Target, a ferrous iron transporter FeoA-like domain-containing protein from Sphingomonadales: MTLDLLPIDQRARIVAVDWNALVPEEARRLRALGLEEGATVSVSHRGVAGGRDPIAIAIGRMTIAVRRAHAIAMEVSPL

Starting binder, a 122-residue nanobody (VHH): QLQLVESGGGLVQAGGSLRLSCTASGFIELIGWFRQGPGKEREFVASIWRDSGSTYYADSVKGRFTISRDNAKNTLYLQMNSLKSEDTAVYYCATPEDIIGVINRAEGYAYWGKGTRVTVSS

Here is the predicted structure of the unmutated complex.
């Protein structure tokens, strides 16, 4: 499943990222924050469909805001 | 030019309450509250999303602090209840420059208010 569909507070591993679907500068930023294959993540908040709120992702001790399109590019496997 | 102004700080006895305000001069998608105690780094307190009103809290304040908004006044509030001496700090509101970023650490924020001091006496 893609990260945007992960239930709130469900731990998952990122198993693939479609880096070519992302703007290159944004892809570099996401990778620098640790959002890449092998990372363990969960979703703390997800906006409603059609809303402008970002998705909040917990990774380690950080919480990272990303846009829905970024989360769609990330394939995850629930743990 | 985006400006953030905090208010509502003061002296309060332990167990008491205060409400802080943060007024923004422009449209903001995410605002965070941070605090800095003497000799410490700034630490995350809470954040709120403008469209949904969804909130996040640091574990140390969860259940005691409530963040809220009044979009008509372009103002965010931090209701602080059951205050403890360790809540003594300068409180700041802040917003990131770019939405891709860390929201629970000060390094993710680019625009900061001047701060409002809260002192909790025993």
């Amino acid at each position: 499943m893609t990260l945007d569909l992960l239930p709130i507070d469900q731990r998952a591993r990122i198993v693939a990222v479609d880096w070519n679907a992302l703007v290159p500068e944004e892809a570099r930023r996401l990778r620098a924050l640790g959002l890449e294959e092998g990372a363990t993540v969960s979703v703390s908040h997800r906006g409603v469909a059609g809303g402008r709120d970002p998705i909040a992702i917990a990774i380690g001790r950080m919480t990272i805001a990303v846009r829905r399109a970024h989360a769609i590019a990330m394939e995850v496997s629930p743990l | 030019q985006l400006q953030l102004v905090e208010s509502g700080g003061g002296l309060v006895q332990a167990g008491g309450s205060l409400r802080l305000s943060c007024t923004a001069s422009g449209f903001i998608e995410l605002i965070g509250w941070f605090r800095q105690g003497p000799g410490k780094e700034r630490e995350f307190v809470a954040s709120i999303w403008r469209d949904s009103g969804s909130t996040y809290y640091a574990d140390s304040v969860k259940g005691r602090f409530t963040i809220s908004r009044d979009n008509a006044k372009n103002t965010l509030y931090l209701q602080m209840n059951s205050l403890k001496s360790e809540d003594t700090a300068v409180y700041y509101c802040a917003t990131p420059e770019d939405i891709i970023g860390v929201i629970n650490r000060a390094e993710g924020y680019a625009y900061w208010g001047k701060g409002t001091r809260v002192t909790v006496s025993s």

The site centres on a target strand running from Met62 to Val66. Around it lie helical residues, including Glu26, Arg29, Leu30 and His70, and a patch formed by His45 and the Gly51–Pro54 loop. The nanobody pairs its CDR3 loop with the strand, while its Trp49 and nearby residues cover the patch. Numbering is sequential along each chain, not by an antibody scheme.

Structures and outcomes alike come from computer prediction, with nothing measured in a lab. Each mutant is built on the baseline, meaning the best design so far, and compared with it.

## Mutant 1

Set against the baseline, the variant with Asp51→His and Ile103→Gly is predicted to bind less well. Binder Asp51 originally sits near the like-charged target Asp53, while Ile103 makes a backbone hydrogen bond with target Thr63 and rests against Thr63 and Ala65. The mutant cannot be placed reliably, so its contacts are unknown. Glycine may cost packing and loosen the strand pairing, but the two mutations are not separated here.

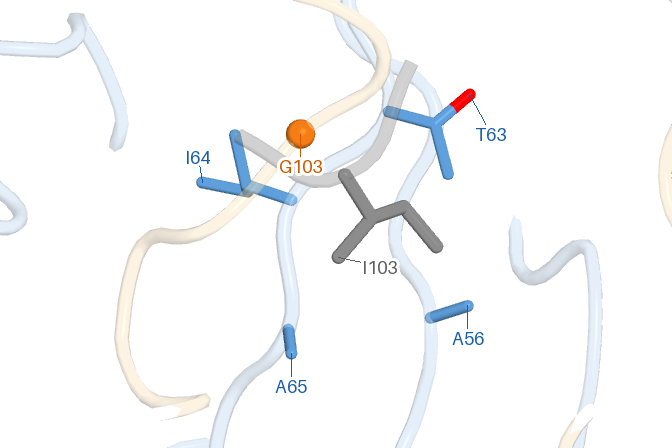
Ile103→Gly near target Thr63 and Ala65, with the old side chain in gray, the new one in orange and target residues in blue. Only one of the repeated predictions is pictured each time, with dashes for its possible hydrogen bonds; the text goes by what most predictions agree on, which may be fewer bonds.

## Mutant 2

Following Asp51→Tyr, the modelled complex is about equally stable. The mutation removes the negative charge beside target Asp53, and the new ring lies against target Arg52. That sounds helpful, so the flat result suggests the repulsion costs little, or that tyrosine brings an offsetting cost. Asp51 stays.

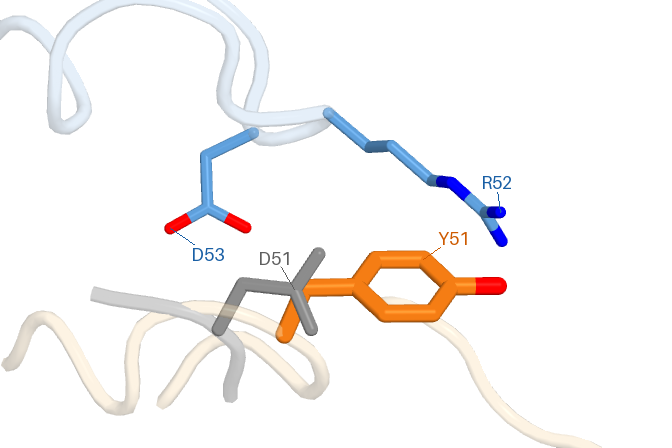
Asp51→Tyr beside target Arg52 and Asp53.

## Mutant 3

Once Trp49→Arg is introduced, the predicted interaction weakens. The tryptophan, at the start of CDR2, spans target His45, Asp53 and Pro54, whereas the arginine variant has no dependable binding geometry. A positive charge near Asp53 looks attractive, but a flexible side chain probably cannot replace a broad ring lying against histidine and proline.

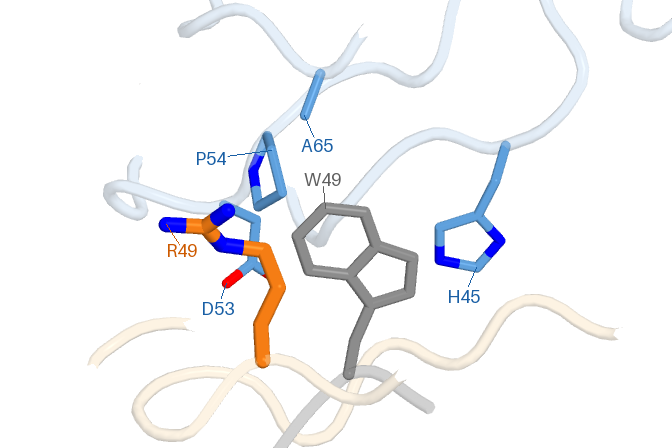
Trp49→Arg with target His45, Asp53 and Pro54.

## Mutant 4

For Trp49→His, the computed effect on binding is unfavorable. Histidine keeps an aromatic ring facing the same patch, yet the binder's position becomes uncertain. The smaller, more polar ring likely covers too little of the surface that tryptophan reaches.

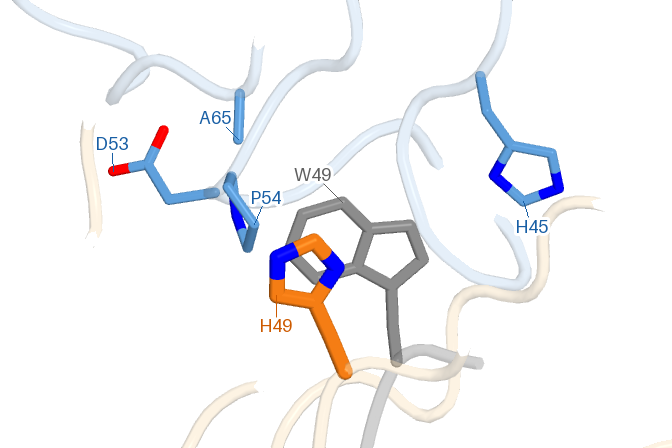
Trp49→His with target His45, Asp53 and Pro54.

## Mutant 5

After Phe27→Asp and Ile103→Gln, the binder is expected to lose affinity relative to the baseline. Phe27, in CDR1, leans on target Arg52, and Ile103 lies over target Thr63 and Ala65. Aspartate could in principle pair with the arginine, but no trustworthy structure emerges to show it. Making two hydrophobic contact residues polar may be the problem, with either or both responsible.

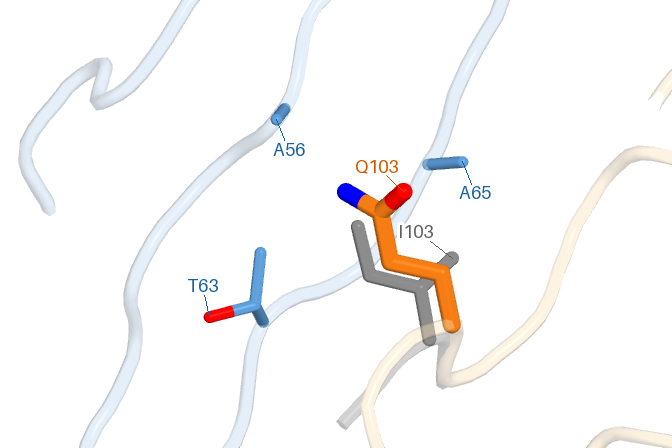
Ile103→Gln near target Ala56, Thr63 and Ala65.

## Mutant 6

The binder with Ile103→Val is a comparable hit to the baseline in the prediction. Valine keeps the backbone hydrogen bond and packing with target Thr63 but no longer reaches Ala65. That contact appears dispensable when the residue remains hydrophobic and β-branched, a shape that suits strands. With no gain, Ile103 stays.

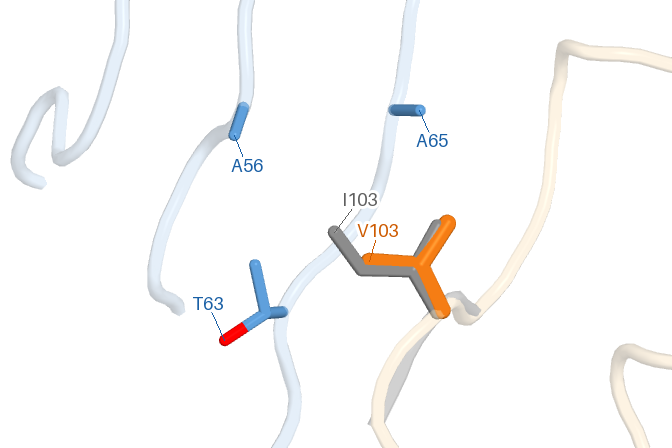
Ile103→Val near target Ala56, Thr63 and Ala65.

## Mutant 7

Compared with the baseline, the variant carrying Trp49→Ser and Ser54→Gly shows inferior predicted binding. Both original residues touch target His45, with Ser54 also hydrogen bonding to it. The mutant's placement is unresolved. Given the other substitutions at position 49, losing the large ring is the natural suspect, though Ser54 may contribute.

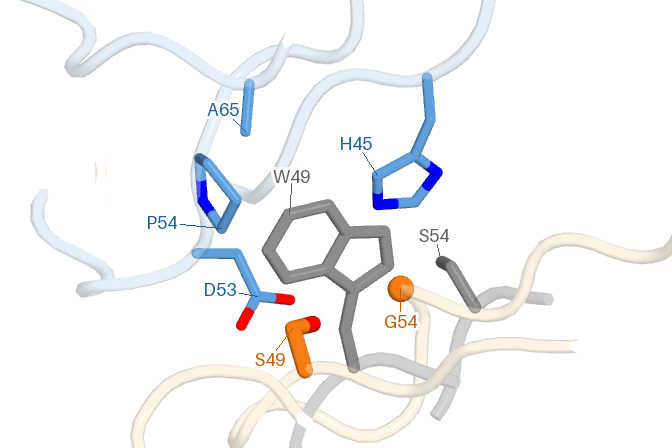
Trp49→Ser and Ser54→Gly with target His45, Asp53 and Pro54.

## Mutant 8

Following Ser52→Gly and Ile103→Val, the complex is predicted to be less stable. In the baseline, binder Ser52 hydrogen bonds to target Asp53 through both backbone and side chain, and Ile103 pairs with target Thr63. The new contacts cannot be read with confidence. Since Ile103→Val alone is neutral, suspicion falls on the glycine, which may make CDR2 too flexible to hold Asp53.

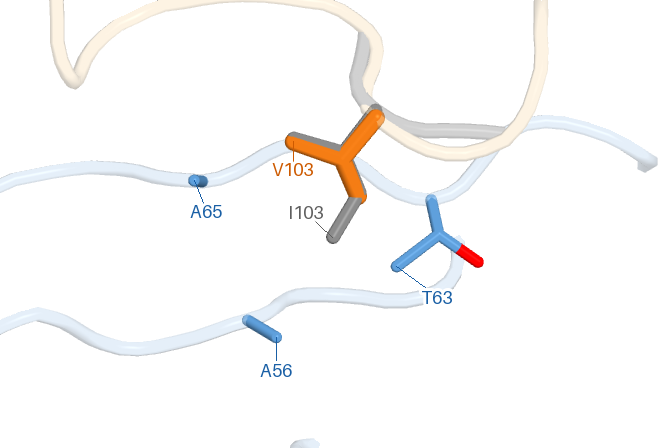
Ile103→Val, one of the two mutations, with target Thr63 and Ala65.

## Mutant 9

Once Glu29→Tyr and Asn104→Met are introduced, the modelled interaction weakens. Binder Glu29 only grazes target Arg67, but Asn104 hydrogen bonds to the backbone of target Arg61 and Thr63 and to the Thr63 side chain. Methionine cannot reproduce that polar network. This is a plausible cause, although the mutant gives no reliable structure and neither mutation is tested alone.

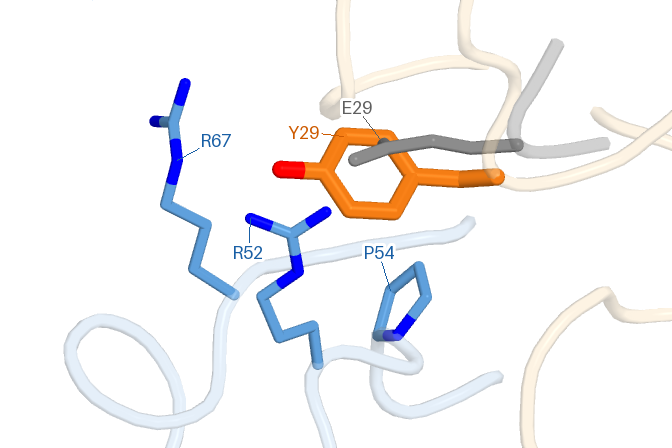
Glu29→Tyr near target Arg52, Pro54 and Arg67.

## Mutant 10

For Ser52→Arg, the predicted effect on binding is neutral. The new arginine keeps the backbone hydrogen bond to target Asp53 and lies along target Val48, Gly51 and Asp53. Binder Ser54 picks up hydrogen bonds to Asp53, and binder Asp51 meets Gly51. In exchange, Trp49 loses target His45 and Ile99 loses target Pro54. The gains and losses seem to cancel, and Ser52 is retained.

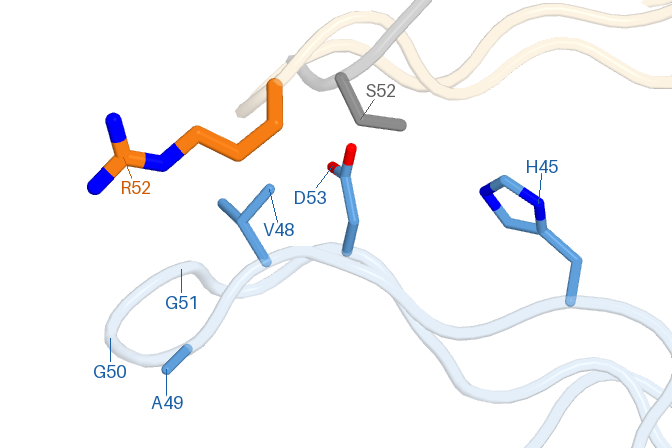
Ser52→Arg with target His45, Val48, Gly51 and Asp53.

## Mutant 11

After Trp49→Ser, the binder shows a loss in predicted affinity. Serine is far too short to span target His45, Asp53 and Pro54, and no convincing bound arrangement is found. This isolates one half of mutant 7: removing the tryptophan is enough to hurt, even with Ser54 present.

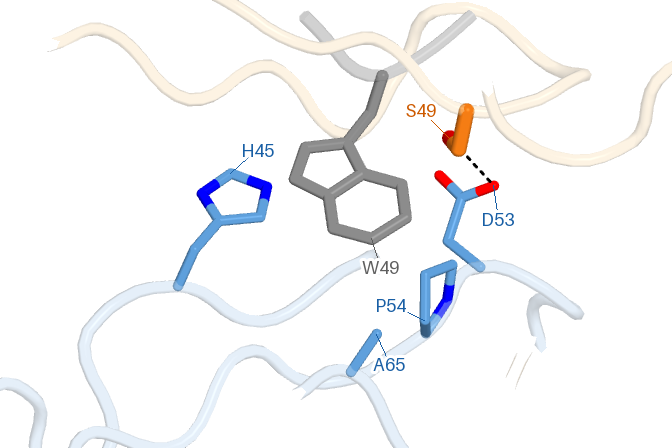
Trp49→Ser with target His45, Asp53 and Pro54.

## Mutant 12

The binder with Phe27→Gly and Asn104→Pro is computed to be a weaker hit than the baseline. Glycine removes the ring that meets target Arg52. Proline removes the amide that bonds to target Arg61 and Thr63, and may distort the end of the paired strand. With the mutant's geometry uncertain, the loss cannot be assigned to either.

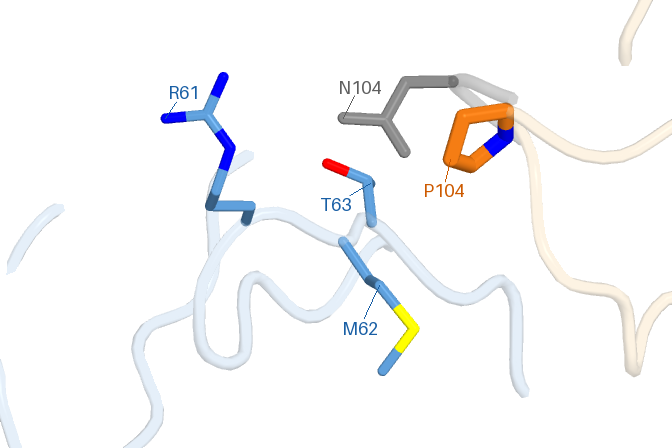
Asn104→Pro beside target Arg61, Met62 and Thr63.

## Mutant 13

Set against the baseline, the variant with Glu29→Tyr and Arg50→Tyr has far superior predicted binding. Previously, binder Glu29 and Arg50 only brush target Arg67 and Asp53, respectively. Now Tyr29 sits against target Pro54 and Ala65, while Tyr50 contacts and hydrogen bonds to target Arg52. Binder Asp51 also gains a hydrogen bond to the Asp53 backbone.

The likely benefit is that two marginal charged residues give way to rings that cover target surface, including nonpolar proline and alanine. Neither can take sole credit, and mutant 9 shows that Tyr29 does not guarantee a gain. Both are carried into the new baseline.

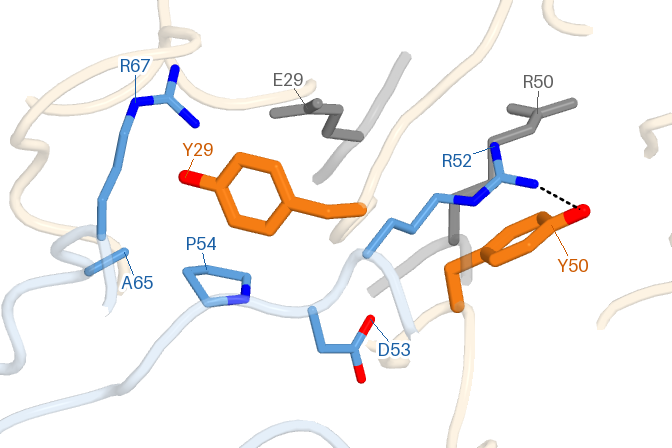
Glu29→Tyr and Arg50→Tyr with target Arg52, Asp53, Pro54, Ala65 and Arg67.

## Mutant 14

Following Gly101→Ala, the modelled complex is far more stable. This CDR3 position makes the same backbone-to-backbone hydrogen bond with target Ala65 before and after, and binder Tyr50 actually loses its hydrogen bond to target Arg52. The contacts therefore do not explain the gain. One possibility is that alanine restricts the loop to a shape suited to strand pairing. Ala101 joins the baseline.

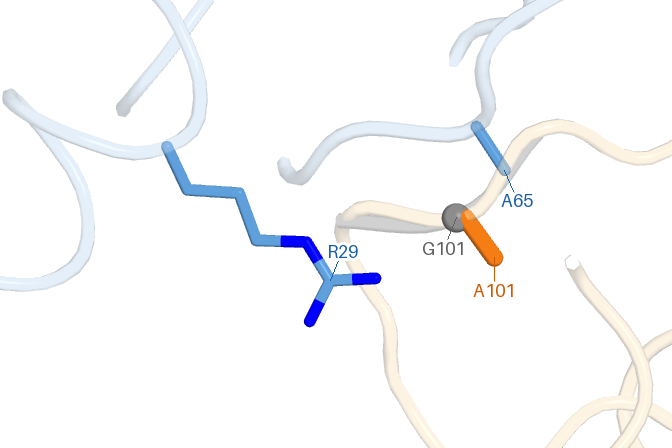
Gly101→Ala near target Arg29 and Ala65.

## Mutant 15

Once Tyr50→Arg and Ile103→Tyr are introduced, the predicted interaction weakens sharply. In this baseline Tyr50 only skims target Arg52 and Asp53, while Ile103 still pairs with and rests on Thr63. The mutant has no well-defined placement. Tyrosine may be too bulky at 103, and the restored arginine may be repelled by target Arg52, but the effects cannot be separated.

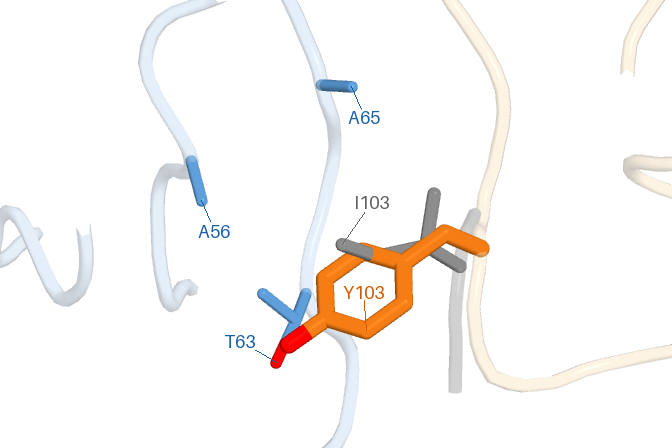
Ile103→Tyr near target Ala56, Thr63 and Ala65.

## Mutant 16

For Trp49→Ser with Ile99→Pro, the computed effect on binding is strongly unfavorable. Trp49 by now covers target Ala56 as well as His45, Asp53 and Pro54, and Ile99 fits against target Pro54, Val66 and Arg67. No credible complex is obtained for the mutant. Trp49→Ser already hurts the starting design, and proline may add to the damage by reducing packing and bending CDR3.

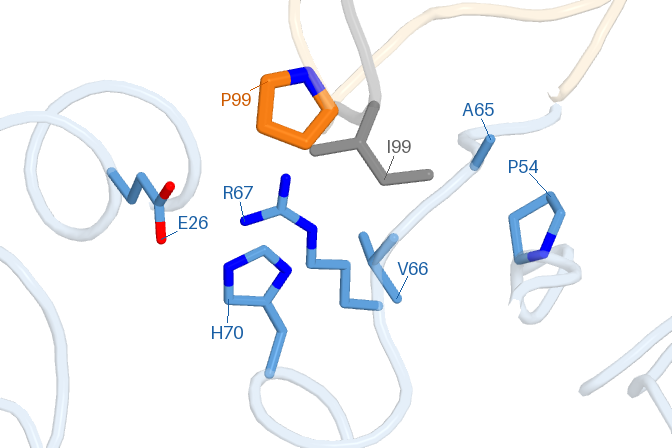
Ile99→Pro with target Pro54, Val66 and Arg67.

## Mutant 17

After Ser54→Gly and Pro96→Ile, the binder is expected to lose affinity relative to the baseline. Ser54 has only a glancing contact with target His45, and Pro96, at the base of CDR3, has no consistent contact. Neither replacement engages the target steadily. Elsewhere, binder Asp51 gains a salt bridge with target Arg52, while Tyr29 loses target Ala65. The cost is probably indirect, through altered loop shape, and neither mutation is kept.

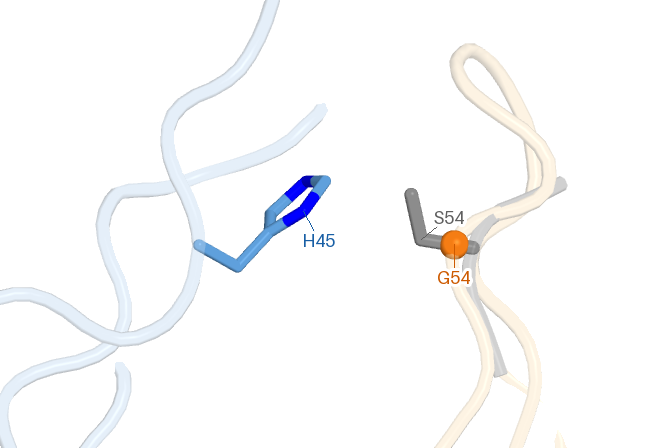
Ser54→Gly beside target His45.

## The resulting design

The best design carries Glu29→Tyr, Arg50→Tyr and Gly101→Ala. It is predicted to bind far better than the start, with a confidently modelled interface.

Final sequence: QLQLVESGGGLVQAGGSLRLSCTASGFIYLIGWFRQGPGKEREFVASIWYDSGSTYYADSVKGRFTISRDNAKNTLYLQMNSLKSEDTAVYYCATPEDIIAVINRAEGYAYWGKGTRVTVSS

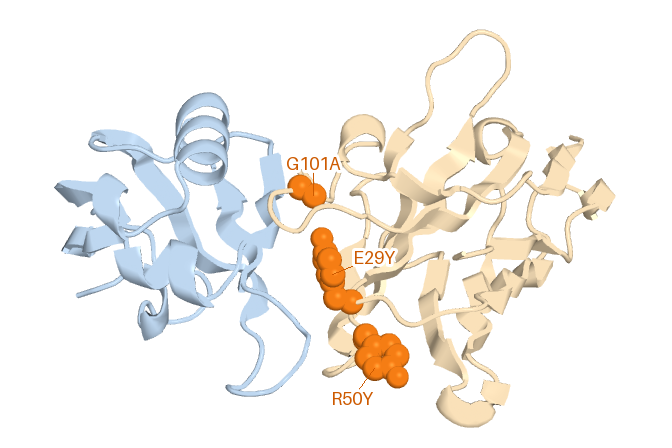
The final complex, with the target in pale blue, the binder in pale orange and side chains that differ from the start as orange spheres.

The predictions favor a CDR3 that pairs with the target strand, with binder Ala101 bonded to target Ala65 and Ile103 to target Thr63. Alanine is preferred over glycine at 101, and either isoleucine or valine suits 103. Binder Ile99, Ile100 and Val102 supply hydrophobic packing, with Ile100 against the helices. At the ends of this segment, Asp98 forms a salt bridge with target Arg29 and Asn104 bonds to the target backbone, though neither role is tested in isolation.

Around target Pro54, the predictions favor large aromatic side chains: tryptophan at binder position 49, with tyrosines at 29 and 50 supported as a pair. Positions 51 and 52 look more forgiving, accepting tyrosine and arginine, respectively, in the starting design.

They disfavor replacing Trp49 with a smaller or charged residue. Every mutant that introduces glycine or proline, replaces Asn104, or puts glutamine or tyrosine at 103 also fares worse. Each of those carries a second mutation, so the case for avoiding them is less firm than the case for keeping the tryptophan.